Researcher: The target is the uncharacterized isomerase mll1393 from Mesorhizobium japonicum: MQTRNYLLYDVFTTERLAGNPLAVVLDCKGLDTIAMQAIAREFNLSETVFVLPPDNPKHKNRIRIFTPDYEMPFAGHPTVGSAIALAELAGESGAGIFVLEENIGPVRCAVSRHDGAAFAEFDLAKLPEPLQLEADPQAIGAALGLAPHEIGFENHRVAFWSAGVPYVTIPVANLEAAGRIRLDNQAWSELAPRKSEWAFASPYVYCRETVNHESAFHVRMIVPGTPSYEDPATGSAAAAFAGAIMHFDAPTDGISQLWIEQGLEMGRPSRIRLELTVQGGKLASARIGGHAVKVADGKLFI

The starting binder is a nanobody, numbered sequentially along its chain: ELQLVESGGGLVQAGGSLTVSCAASAFTFNRYTMGWSRQAPGKERELVAGISNGGSTYYADTVKGRFTISRDNAKNTLYLQMNSLKPEDTAMYYCARDNHGRYEYVFFDYWGQGTQVTVSG

Here is the predicted structure of the unmutated complex.
Amino acid sequence: MQTRNYLLYDVFTTERLAGNPLAVVLDCKGLDTIAMQAIAREFNLSETVFVLPPDNPKHKNRIRIFTPDYEMPFAGHPTVGSAIALAELAGESGAGIFVLEENIGPVRCAVSRHDGAAFAEFDLAKLPEPLQLEADPQAIGAALGLAPHEIGFENHRVAFWSAGVPYVTIPVANLEAAGRIRLDNQAWSELAPRKSEWAFASPYVYCRETVNHESAFHVRMIVPGTPSYEDPATGSAAAAFAGAIMHFDAPTDGISQLWIEQGLEMGRPSRIRLELTVQGGKLASARIGGHAVKVADGKLFI
Amino acid sequence: ELQLVESGGGLVQAGGSLTVSCAASAFTFNRYTMGWSRQAPGKERELVAGISNGGSTYYADTVKGRFTISRDNAKNTLYLQMNSLKPEDTAMYYCARDNHGRYEYVFFDYWGQGTQVTVSG
């Protein structure tokens, strides 16, 4: 019987028992895809990461990312959590830059300390692009259990954006409206665009009003289904949301850093940092970042 | 409430053909991925075929090239044309629907009562 050591981190948080949990399985050379998928199913977290030797010896590691049901080419909180976990495992306490090899390609990660806690960020491989959506606010409101006048704020409107994974970005009036949403799966199925040939895009609900004064936006992301699933912190959705921010807020040229709070209603408060670099009124680059903290470690007997 | 009613099962000789169908009601049929699963005596239920609302199809390796899935959205009806049937195709065949587009792969959480297909010889 072989064993594998694993680490458990909470990502997009400085506090344990908050954020988006991540299992990091170490020394995974010799595990096949079937075994990795079974281990990810056993953990039953949003994602599990499997650490492999890099193909390019100048890179830090290769990682493979699995949900309980399938492998992903890339995901935000696994990248942030893995970067921090691998740096801490190597005893690296200062600032550093390294590359993680992911199925989507090499991902350059910067690890540092921010407010006394480990922080990591990476450049988006793809910038957000708009997608067509033919839905009206009244139908969106019905699917969320909200009145039509509660859909939107300022000039923000429902849109469909992707930086790899598409999301329906849905502005709502305030925290009270965001707190009352309840996804009606049948109503959502009537209007939802597809994110793939098999799946509907998920709603990404946001408002300008926030619980934490340092946050620019309060958000919720709900995966359709019976039962539906609310994700504590969704890096790919924050990446898509950068498109909505650029389109509706039109930030001036320069570098802006925004904190996005998520997971408060489902009981796992999380914060994602979105960095936007704007040149000539257009998004030139963007970064996703956040903190992570170790919660546990252990051994798998496999 | 959601209903999936299969029909068209029966006894057929090996090498023969059979079409099973599924009438769907109480949901917006054309918005969902639909499919067929089967369960042979003493075995686990297995995925046979799937079809998205856009017409993309999936087939299990054991039936690829012999079975054809199709849908008629105007009639809220799903079909499975089974050709070159073998005794190992003997099973209860279930019409299936996805879980509100939750999964990024072919997987079904809801199914009907089934229709028996028996292949002799």

Modeller: All structures and effects on binding here are computed, not measured.

Researcher: Consider A26Q with N99L. The binder's A26, in CDR1, has no stable target contact, while N99, in CDR3, rests on the target's G225 and hydrogen-bonds to the T226 backbone. Does the pair raise, lower, or preserve binding?

Modeller: It lowers predicted binding, so the starting design remains the current lead. Q26 finds no partner. L99 gains a backbone hydrogen bond to the target's S189 but loses asparagine's contacts, and neighbouring interactions shift. Leucine's lack of a polar group probably matters, though neither mutation is tested alone.

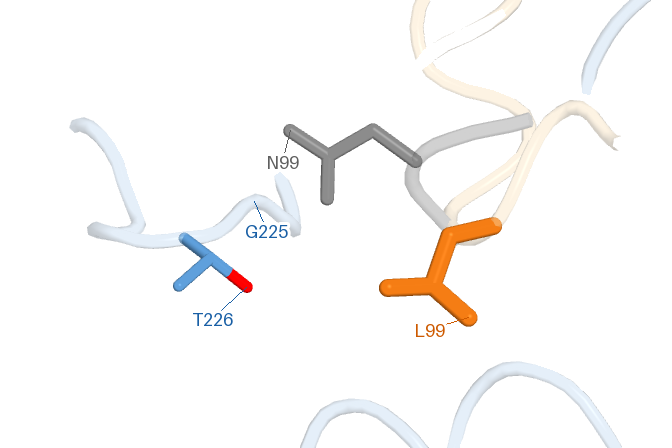
N99L beside the target's G225 and T226, with the old side chain gray, the new one orange and target residues blue. Dashes in these pictures mark polar contacts in a single prediction; a bond that most other predictions lack is treated as absent in the text.

Researcher: The binder's T33, in CDR1, lies against the target's W198, and E104, in CDR3, forms a salt bridge with the target's K195. Any benefit from T33A with E104D?

Modeller: Yes, a predicted benefit, and this design becomes the current lead. A33 still touches W198. D104 gives up the salt bridge but nestles against the target's K195 and A199 and hydrogen-bonds to S196. Shorter side chains may fit this target loop better, but the credit cannot be divided.

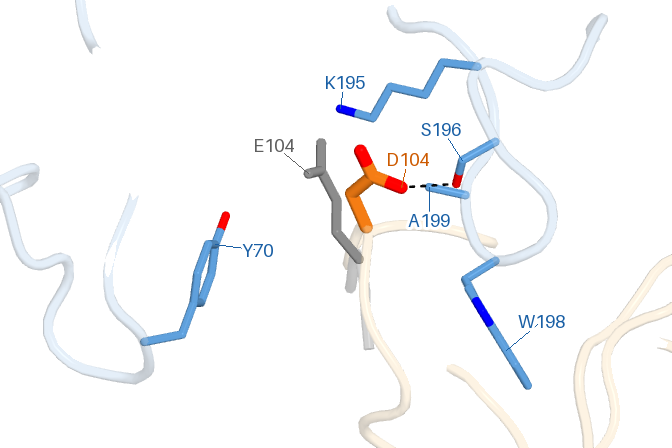
E104D among the target's Y70, K195, S196, W198 and A199.

Researcher: Rate A33T with G101S. The binder's A33 touches the target's W198, and G101, in CDR3, makes a backbone-to-backbone hydrogen bond with the target's F200.

Modeller: Very harmful to predicted binding, and the current lead stays. The binder cannot be placed reliably, so there are no new contacts to read. Serine might crowd the close backbone approach that glycine permits, or the returning threonine might be responsible.

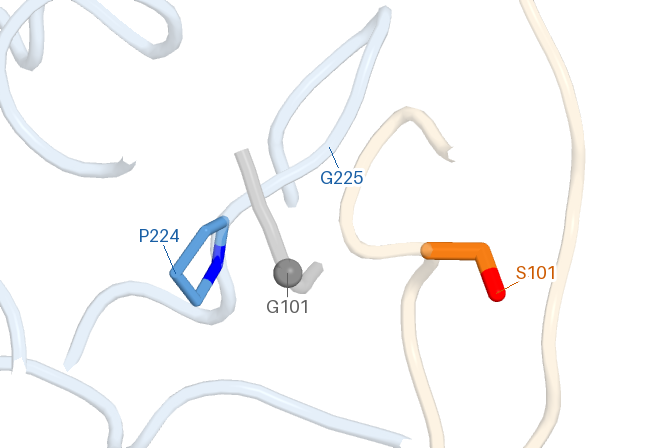
G101S with the target's P224 and G225, the old binder overlaid on the new pose.

Researcher: The binder's T28, in CDR1, touches and hydrogen-bonds to E190 on a target helix, while A33 meets the target's W198. Estimate whether T28H with A33T improves, impairs, or maintains binding.

Modeller: It is predicted to impair binding severely, so neither mutation is kept. No dependable arrangement emerges. Histidine may be too bulky to replace threonine's hydroxyl beside E190, but A33T again clouds the cause.

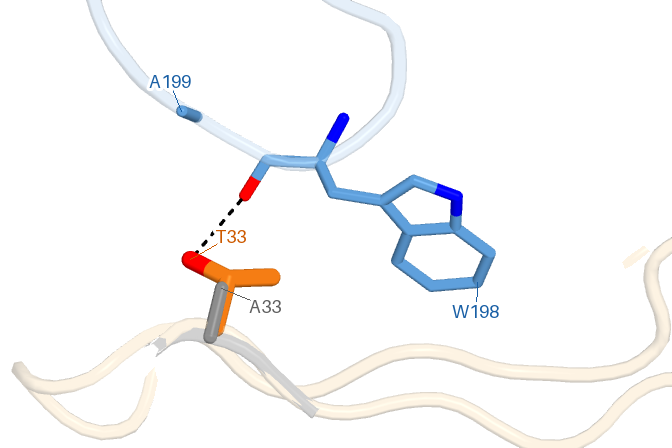
A33T with the target's W198 and A199, the old binder overlaid on the new pose.

Researcher: Consider A33T with D104I. The binder's A33 contacts the target's W198, and D104 contacts K195, S196 and A199 in the same target loop. Does binding rise, fall, or hold?

Modeller: Predicted binding falls sharply, leaving the current lead in place. The modelled complex is too uncertain to interpret. Isoleucine cannot supply aspartate's hydrogen bond to S196, which could add to any cost of A33T.

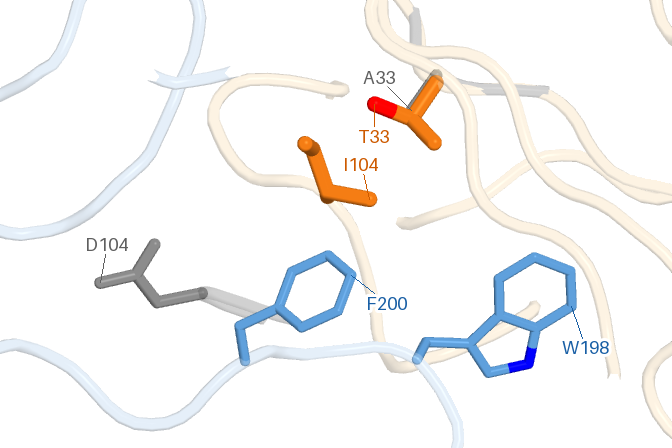
D104I and A33T with the target's W198 and F200, the old binder overlaid on the new pose.

Researcher: Any benefit from T28R, R102Y and F107K together? The binder's T28 bonds to the target's E190. In CDR3, R102 hydrogen-bonds to the target backbone at P224 and P227, and F107 has no lasting contact.

Modeller: None. The set is a large predicted liability and is dropped. The binder's position is unresolved. Arginine suits backbone carbonyls, so losing R102 is a plausible cause, though either other mutation could contribute.

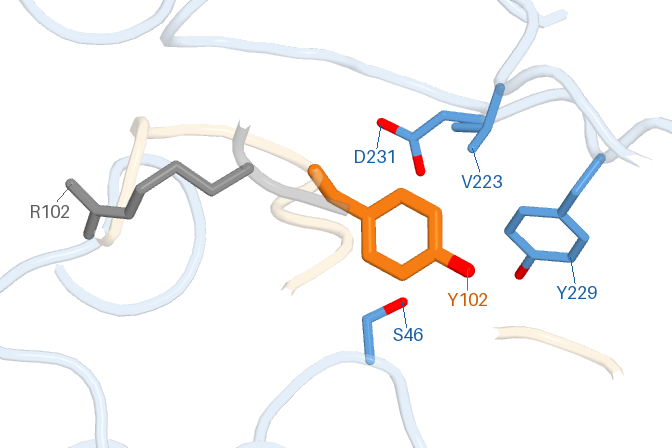
R102Y with the target's S46, V223, Y229 and D231, the old binder overlaid on the new pose.

Researcher: Rate A33T with N99S. The binder's A33 sits against the target's W198, and N99 engages the target's G225 and T226 backbone.

Modeller: Very harmful, by prediction, so the current lead stands. Again there is no trustworthy placement. Serine may be too short to reach T226. However, every design restoring T33 to this lead fares badly, so threonine could be the common problem, even though the starting design accommodates it.

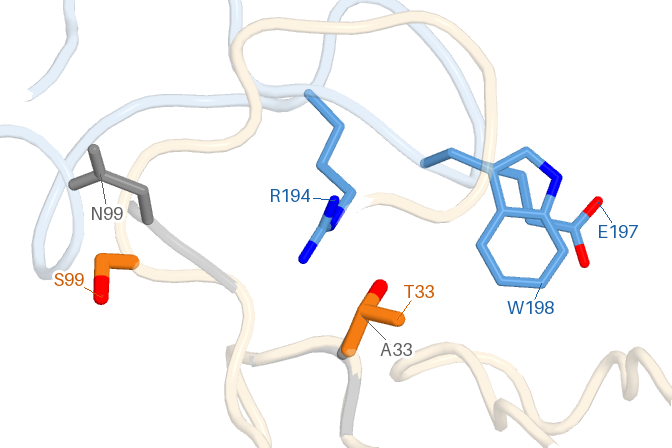
N99S and A33T with the target's R194, E197 and W198, the old binder overlaid on the new pose.

Researcher: In CDR3, H100 touches the target's N185 and G225 and hydrogen-bonds to T226. The binder's V106 leans on the target's W198, while F107 has no steady partner. Estimate the effect of H100Y, V106P and F107R.

Modeller: They greatly improve predicted binding, and all three pass into the current lead. Y100 lies across N185, G225 and T226, P106 stays against W198, and R107 forms a salt bridge with the target's D69. The binder's N99 and Y110 also gain hydrogen bonds to T226. A broader ring, a stiffer loop and a complementary charge could each help, but none is isolated.

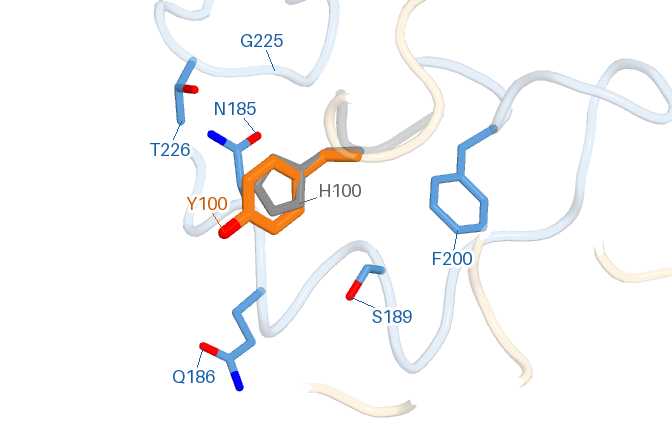
H100Y among the target's N185, Q186, S189, F200, G225 and T226.

Researcher: Consider T28E alone. The binder's T28 still touches and hydrogen-bonds to the target's E190. Does this raise, lower, or preserve binding?

Modeller: It lowers predicted binding drastically and is not kept. The binder has no convincing placement. Here the loss belongs to one mutation, and the likely reason is that glutamate replaces a hydrogen-bond donor with a negative charge facing the negative E190.

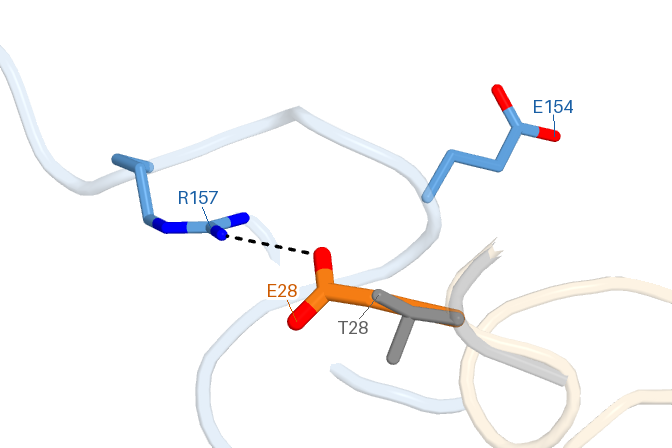
T28E with the target's E154 and R157, the old binder overlaid on the new pose.

Researcher: Any benefit from A26F with Y105M? The binder's A26 has no stable contact, and Y105, in CDR3, lies against the target's D69 and Y70, hydrogen-bonding to D69.

Modeller: No real benefit or harm is predicted, so the current lead is unchanged. F26 stays unengaged, and M105 touches D69 and Y70 without the hydrogen bond. Elsewhere, contacts are traded: the binder's Y103 meets D69, for instance, while N99 loses a bond to the target's T226 and R107 nears the target's like-charged R41. Covering this patch may matter more than tyrosine's hydroxyl.

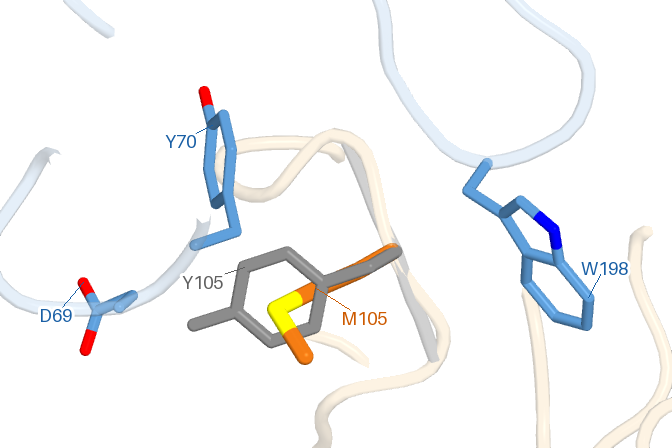
Y105M beside the target's D69, Y70 and W198.

Researcher: Rate T28R with P106I. The binder's T28 bonds to the target's E190, and P106 rests on the target's W198.

Modeller: Harmful, by prediction, so both are left behind. R28 still touches E190 but hydrogen-bonds to its backbone, with no salt bridge. I106 keeps the W198 contact, and the binder's N53 loses its bond to the target's R194. Arginine may be too long to use the opposite charge, or CDR3 may miss proline's rigidity.

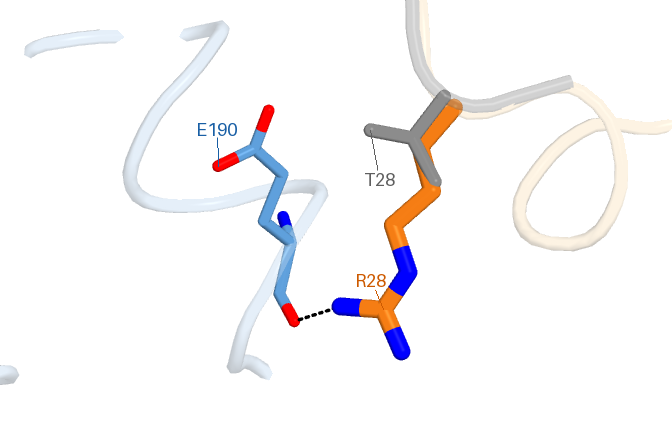
T28R beside the target's E190.

Researcher: Estimate what T28E, Y100H and P106V do together. The binder's T28 meets the target's E190, Y100 covers the target's N185, G225 and T226, and P106 touches its W198.

Modeller: They are expected to impair binding greatly, and the current lead stays. No reliable complex emerges. T28E alone already causes a large loss, so this says little about the two reversions.

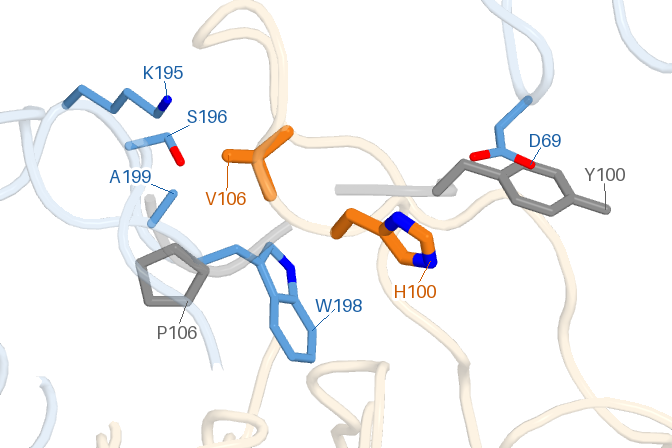
Y100H and P106V with the target's D69, K195, S196, W198 and A199, the old binder overlaid on the new pose.

Researcher: Consider A26T with D104M. The binder's A26 lacks a steady partner, while D104 touches the target's K195 and hydrogen-bonds to S196. Is binding raised, lowered, or preserved?

Modeller: Slightly lowered in the prediction, so neither is carried forward. T26 grazes the target's Q186. M104 contacts the target's Y70, K195 and S196 without the hydrogen bond. The binder's R102 also loses its bond to the target's P224 backbone, and R107 approaches the target's positive R41. The added packing perhaps falls just short of repaying these costs.

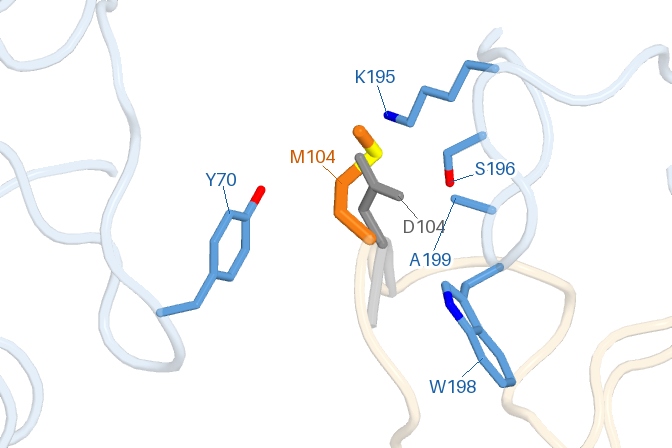
D104M among the target's Y70, K195, S196, W198 and A199.

Researcher: Any benefit from A26G with N53S? The binder's A26 has no lasting contact, and N53, in CDR2, lies against and hydrogen-bonds to the target's R194.

Modeller: Yes, a slight predicted benefit, making this the current lead. G26 only brushes the target's Q186, and S53 keeps the R194 hydrogen bond without the packing. The contacts do not explain the gain.

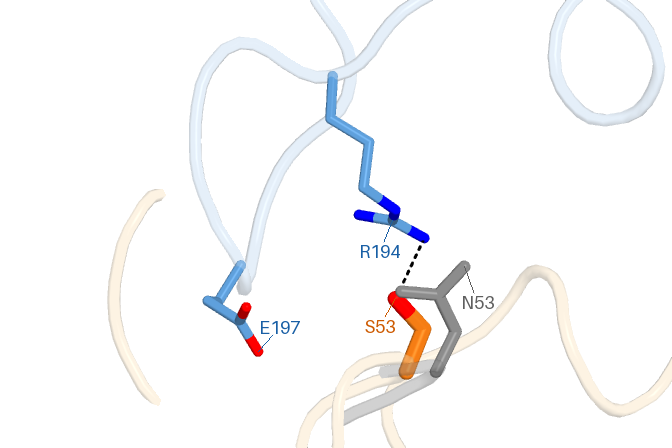
N53S beside the target's R194 and E197.

Researcher: Which design ranks best overall?

Modeller: The one carrying A26G, T33A, N53S, H100Y, E104D, V106P and F107R. Its predicted binding is far better than the start's, and its interface is modelled confidently: ELQLVESGGGLVQAGGSLTVSCAASGFTFNRYAMGWSRQAPGKERELVAGISSGGSTYYADTVKGRFTISRDNAKNTLYLQMNSLKPEDTAMYYCARDNYGRYDYPRFDYWGQGTQVTVSG

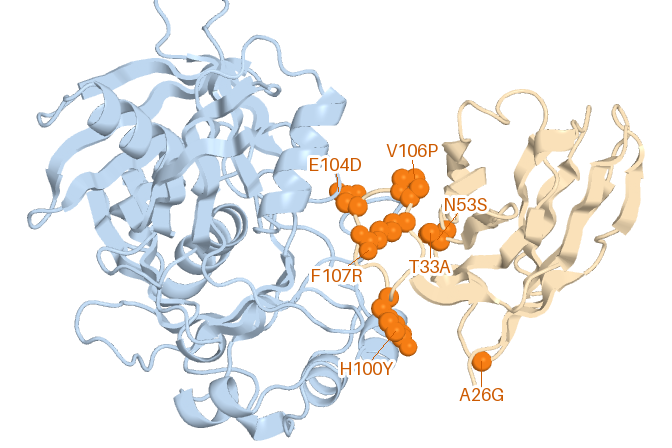
The whole final complex, with the target pale blue, the binder pale orange and side chains that differ from the start as orange spheres.

Researcher: What does this target want from a binder?

Modeller: The predictions favor a CDR3 that combines backbone hydrogen bonds with close packing. Its N99, Y100 and R102 hold the target's loop from P224 to P227, and G101 pairs with the target's F200 backbone. They also favor a short, polar D104 for the target's S196, proline at binder position 106 against the target's W198, and a positive R107 facing the target's D69. Binder position 105 appears to accept tyrosine or methionine.

In the other loops, they favor a small A33 against the target's W198 and short hydroxyl side chains at 28 and 53, facing the target's E190 and R194. The binder's R31, Y32, S52 and S56 also support the interface but are never varied, and position 26 contributes little contact.

The clearest thing to avoid is glutamate at binder position 28. The predictions also discourage bulky residues there, threonine at 33, hydrophobic replacements for D104, and replacing N99, G101 or R102. Those warnings, like the gains, come from combined mutations and are less certain for any single position.